# A minibinder meets a Stenotrophomonas DUF4148 protein

Let's begin with a glutamine. It sits on a helix of our target, a DUF4148 domain-containing protein from Stenotrophomonas, where it meets both a helix and a loop of a 90-residue minibinder. Every structure and every change in binding here is computed, not measured.

The target: MRNINMRYFMTKLVITSALLIGSGSAVAQGGGAAQFGALGGTHAGNALACGATPEQAAKLRASHKAQAKTVFGAEAGFDQAYDTAEAQTQKKITDAWKKGQYKPTSEVCSELMKQVRS

The starting binder: SLEEALKEVEKYKDKLGVLYPMMKELVKAVFKLYGGIDRKTLKEVLEDVIELKEVKDDEEKVAKVIKKIGKKLNIFPDVVFYFYQKALNQ

The two are predicted to dock like this:
Amino acid sequence: MRNINMRYFMTKLVITSALLIGSGSAVAQGGGAAQFGALGGTHAGNALACGATPEQAAKLRASHKAQAKTVFGAEAGFDQAYDTAEAQTQKKITDAWKKGQYKPTSEVCSELMKQVRS
Amino acid sequence: SLEEALKEVEKYKDKLGVLYPMMKELVKAVFKLYGGIDRKTLKEVLEDVIELKEVKDDEEKVAKVIKKIGKKLNIFPDVVFYFYQKALNQ
């Protein structure tokens, strides 16, 4: 059985921006906390680009971080690694969206907006 | 209880094969997050994880089953996929 690269799978499954693929995304680096941080930032950034309020995006991040903590919470420096990668990735996505260089698909927006409004 | 849920999962160890650790980790995570898992959801997710074995060579189908599991367990597919990959690397 061939191992599927976490970065490749996350790109296909979570529908990340081309910016993450083309610029050596934070998902490609470091430990699991940073990987999940980048994923959380992708979700929050996409949600904002889809029209979520800052409060809704923060709630989504908090939910994602809580779940990441069930997996990686015993690692030293989990909070810092997660939060750093999250903030960095969210900024990359929102910056690209504001410049007209990136837009989440309607499928991504539909899925994320169901999560933030539920 | 967690112990009862894990014993139920153990009954399917042979069918789960290499993904048996994945199923155990999913149950543990759901218990940590939500305090339990209902029996219907547990059985449905067991069937979905067994399906992952059947579709392992089709990346698109794998992604769909991972999303389905995440929805049923009310967790991000990110967590489901992490445990899937971890099991395959064991």

That glutamine is target Q67. Nearby lie the target's histidines H43 and H64 and its hydrophobic F36, L39 and V71. Each round mutates the running best, and a mutated residue's contacts are always target residues.

## Helices 4 and 5 and their neighbours

We start with A63W in binder helix 4 and Y84F in helix 5. The alanine grazes F9 and L13, the tyrosine M1. The mutations leave predicted binding about the same, so we keep the original. W63 settles against F9 and L13, but binder K67 and P77 lose L13, perhaps cancelling the gain.

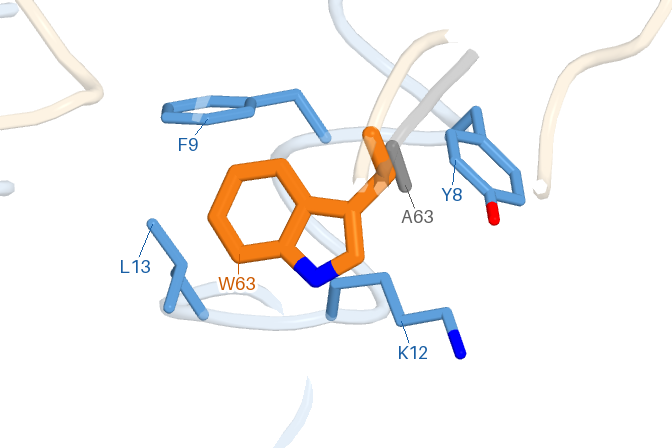
A63W beside target F9 and L13, with the old side chain gray, the new one orange and target residues blue. Throughout, dashed lines are the polar contacts of just the one model drawn; the description keeps to bonds found in a majority of the models.

Next come A63K, F81Y and F83Y. A63 brushes F9 and L13, F81 rests on M6, F9 and M10, and F83 on V71. This variant is predicted to outperform the running best and replaces it. The binder shifts: K63 has no stable partner, Y81 keeps F9 and Y83 keeps V71. These contacts don't explain the gain.

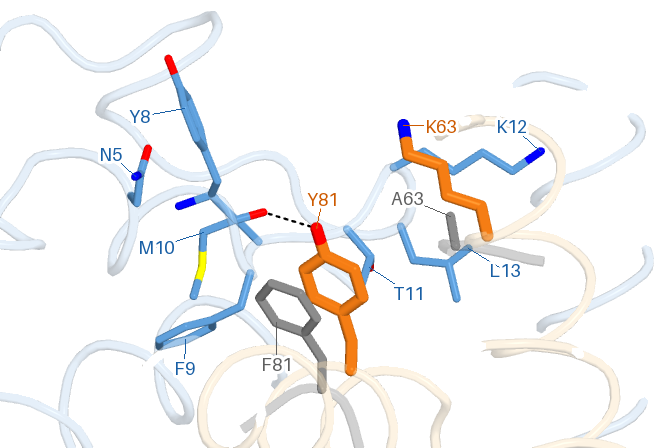
F81Y and A63K near target F9, M10 and L13.

Now take A29M in helix 2, with V79F and N89K in helix 5. A29 grazes T70, V79 touches Q67, and N89 has no lasting contact. The set is predicted to be beneficial, and we carry it forward. M29 reaches Q67 and V71, K89 meets Q29, and F79 spans F36, H64, Q67, A68 and V71. Larger hydrophobic side chains plausibly fill spare room, though no mutation is isolated.

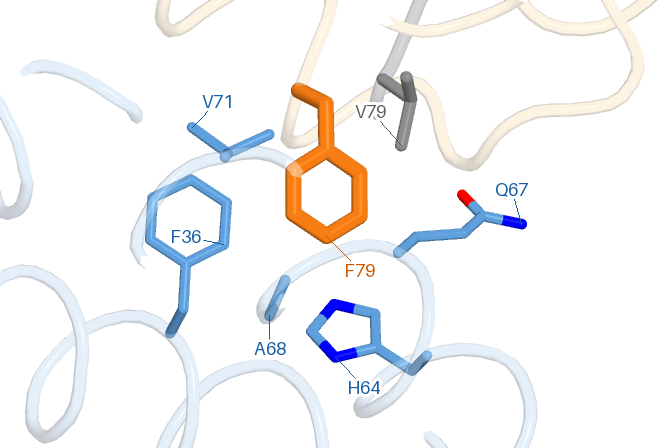
V79F among target F36, H64, Q67, A68 and V71.

## The loop and the start of helix 5

Round four combines I66L, I75A and F79N. I66 brushes I21, loop residue I75 leans on Q67, and F79 lies between F36 and V71. These make predicted binding far worse. No reliable pose emerges, so lost hydrophobic packing is only a likely explanation.

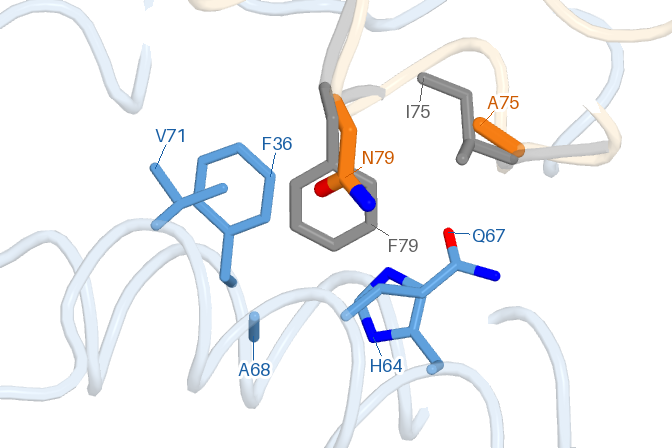
F79N and I75A, laid onto the earlier pose, near target F36, Q67 and V71.

Consider D78W, F79H and Y83F. D78 hydrogen-bonds to H43 and H64, F79 covers the patch from F36 to V71, and Y83 touches V71. In the model, this variant falls far below the running best. W78 touches the histidines without those bonds, H79 loses H64 and V71, and F83 keeps V71. Both polar and hydrophobic losses may matter.

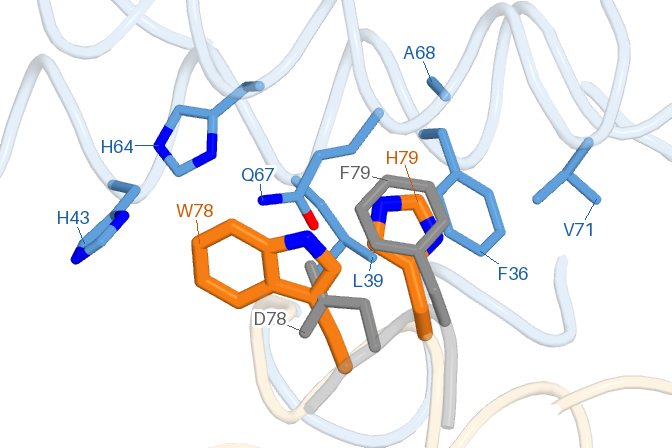
D78W and F79H with target F36, H43, H64 and V71.

Then come F76Q, F79W and K89S. Loop residue F76 nestles among H43, L60, S63, H64, Q67 and Q115, F79 occupies its patch, and K89 touches Q29. The combination is predicted to be highly detrimental. Without a trustworthy pose, we can only suspect that glutamine packs poorly or tryptophan is too bulky.

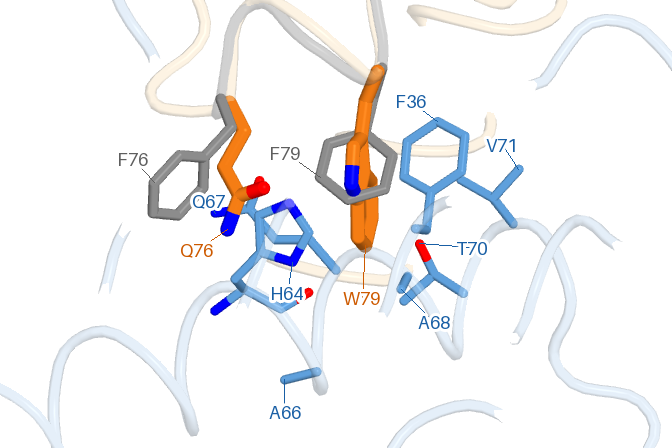
F76Q and F79W, laid onto the earlier pose, near target F36, H64 and Q67.

Round seven pairs E4K with D78E. E4, in helix 1, has no regular partner, while D78 bonds to the histidines and touches F36 and L39. The pair makes predicted binding better, giving a new running best. K4 stays uninvolved and E78 keeps the aspartate's contacts, while binder L33 gains target A66 and binder F76 loses target S63. The longer acid may allow a more comfortable fit, though E4K could contribute.

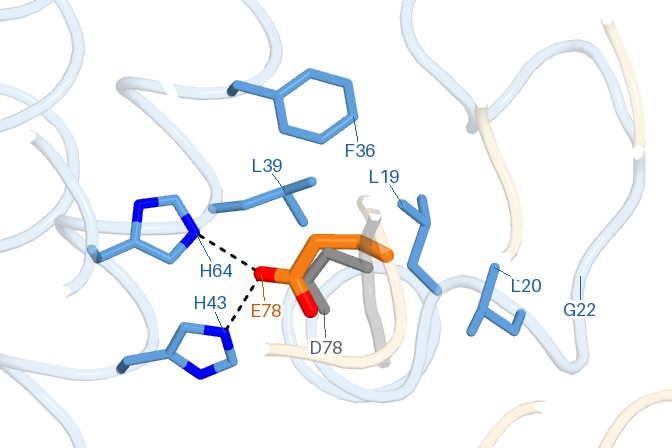
D78E beside target F36, L39, H43 and H64.

Now we try K63W, F76Y and E78N. K63 has no settled contact, F76 lies against the histidines and L60, and E78 bonds to those histidines. This binder is predicted to underperform the running best. W63 grazes I15, and Y76 gains a hydrogen bond to S63 but leaves H43. N78 still bonds to the histidines, so glutamate's charge or its packing on H43 may count too.

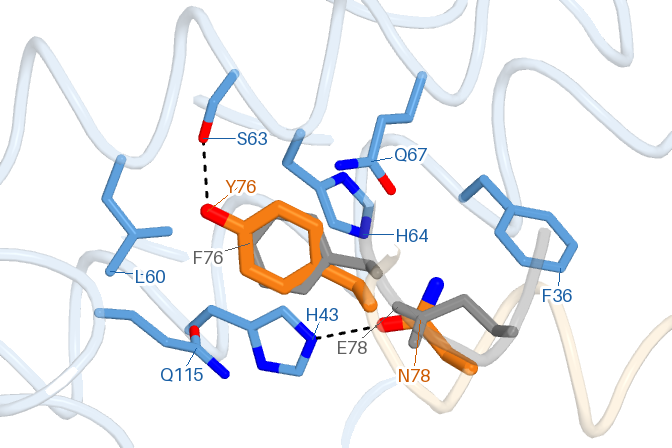
F76Y and E78N with target H43, S63, H64 and Q67.

## Along the target helix, from H64 to F72

Take K32L, Y82F and K89R. K32 rests on T70, Y82 on V71 and F72, and K89 now lacks a steady partner. These are predicted to be detrimental. L32 keeps T70, F82 adds F36, and R89 stays free, so the contacts offer no clear reason.

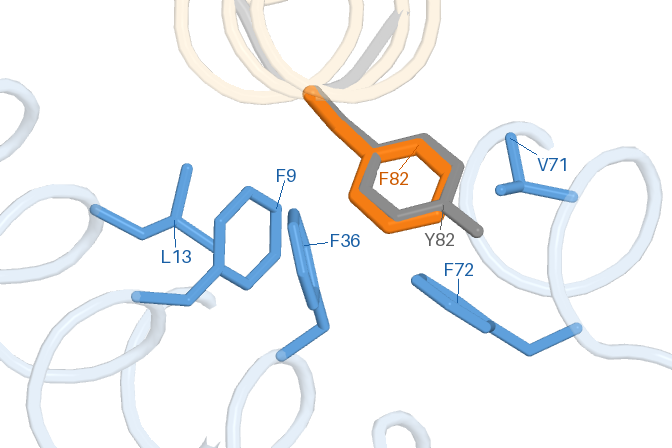
Y82F near target F36, V71 and F72, with the old binder laid onto the new pose.

Round ten brings F76N, P77A and E78K. F76 and E78 both engage the histidines, while P77 holds nothing consistently. The mutations make modelled binding far worse. N76 retains only H64 and the backbone hydrogen bond to Q67, A77 adds nothing, and K78 touches only L39. Losing both ring and acid probably loosens the grip on the histidines.

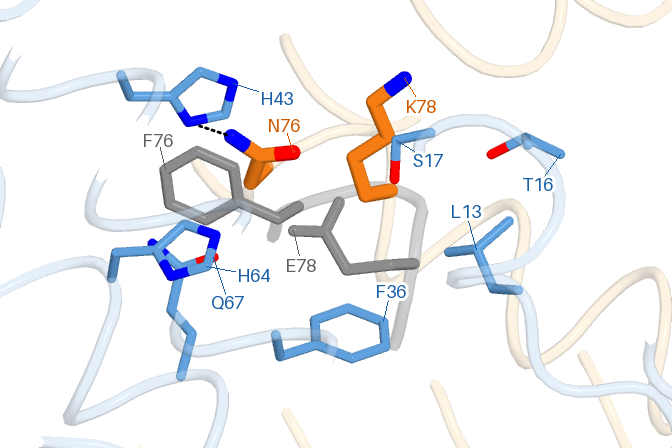
F76N and E78K near target H43, H64 and Q67.

Next are L33R and F79M. L33 lies along A66, Q67 and T70, and F79 reaches from F36 to V71. This variant is predicted to trail the running best by a wide margin. R33 hydrogen-bonds to S63 but leaves A66 and T70, and M79 loses V71. A flexible methionine may substitute poorly for a broad ring.

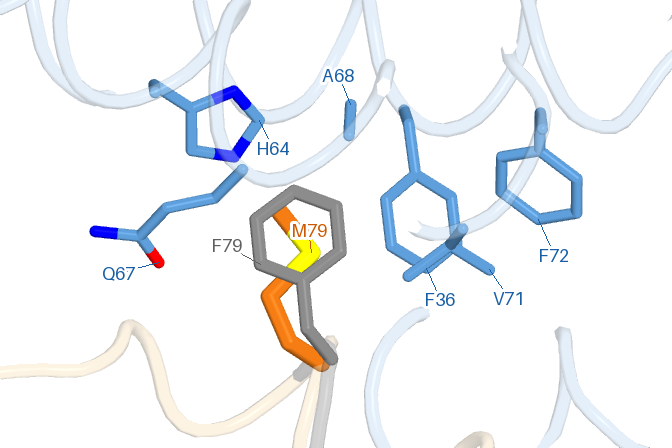
F79M among target F36, H64, A68 and V71.

Now F76A and E78K replace the ring beside L60 and the acid bonded to the histidines. The pair is predicted to be detrimental. A76 keeps only its backbone bond to Q67, and binder F79 slips off H64 and V71. Here K78 does bond to the histidines, which suggests those bonds cannot make up for lost packing or a reversed charge.

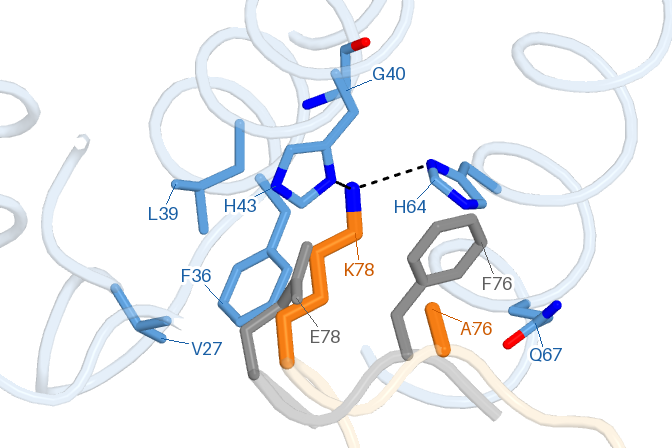
E78K and F76A beside target F36, H43, H64 and Q67.

With M29Y and E78V, we change a methionine touching Q67 and V71 and that same histidine-bound acid. Together they make predicted binding far worse. There is no dependable pose, but valine's side chain cannot hydrogen-bond, and tyrosine might crowd the target helix.

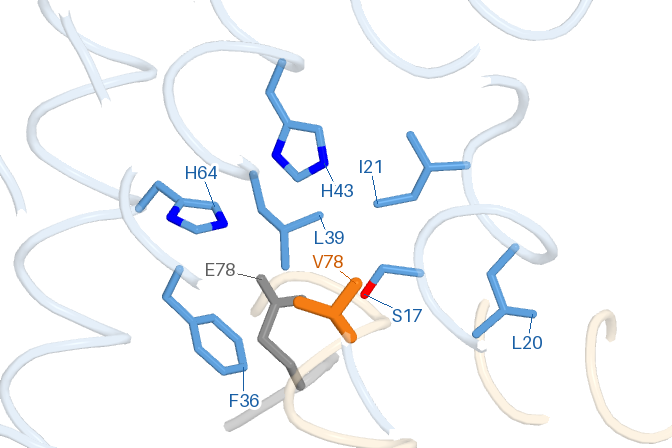
E78V with target F36, L39, H43 and H64.

## The rim and the central patch

Round fourteen makes P21S, D57E and K63A, all at positions without persistent target contacts. The variant roughly matches the running best in predicted binding and is not kept. Only A63 brushes the target, at F9, K12 and L13, so these positions probably contribute little.

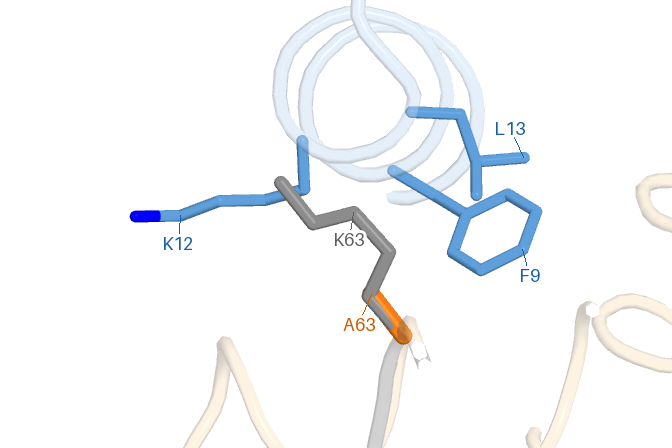
K63A near target F9, K12 and L13, with the old binder laid onto the new pose.

L33R returns, now with Y81T. L33 touches A66, Q67 and T70, and Y81 grazes G22. The pair is predicted to be about neutral, so the running best stands. R33 lies on A66 and T70, presumably using its aliphatic stem, and T81 has no firm contact. This hints that F79M drove round eleven's loss, although the arginine sits differently there.

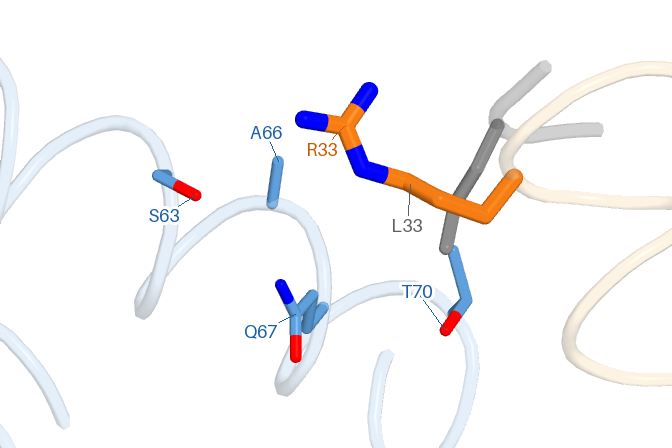
L33R beside target S63, A66, Q67 and T70.

Consider F76L, F79Y and Y81V. F76 lies against the histidines, L60, Q67 and Q115, F79 fills its patch, and Y81 skims G22. These make computed binding far worse. L76 loses L60 and Q115, V81 sits free, and Y79 bonds to the backbone of A68 but leaves H64. Binder E78, though unchanged, loses its histidine bonds, suggesting that its neighbours help position it.

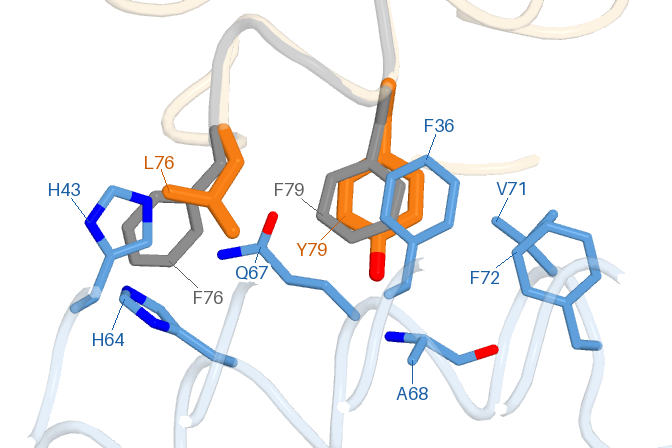
F79Y and F76L near target H43, H64 and A68, with the old binder laid onto the new pose.

## The whole interface

The overall best comes from round seven and is predicted to bind far better than the start. It carries E4K, A29M, A63K, D78E, V79F, F81Y, F83Y and N89K.

Its sequence: SLEKALKEVEKYKDKLGVLYPMMKELVKMVFKLYGGIDRKTLKEVLEDVIELKEVKDDEEKVKKVIKKIGKKLNIFPEFVYYYYQKALKQ

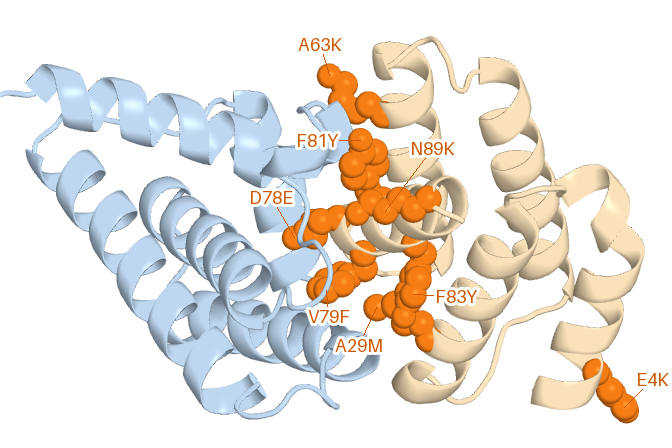
The final complex, with the target pale blue, the binder pale orange and the mutated side chains as orange spheres.

So what does this target want? The predictions favor phenylalanine at binder position 76, against the target's histidines and L60, with a backbone bond to Q67. They favor an acid at 78, glutamate in the best design, bonding to target H43 and H64, and phenylalanine at 79, bridging target F36 and V71. Around that core, binder M29, K32, L33, I75, Y82 and Y83 supply aliphatic and aromatic surface along target A66 to F72.

Binder positions 63 and 81 appear tolerant. Because mutations come in groups, individual blame is uncertain, but the predictions argue against shrinking, enlarging or adding polarity to either phenylalanine, and against giving up the acid between them.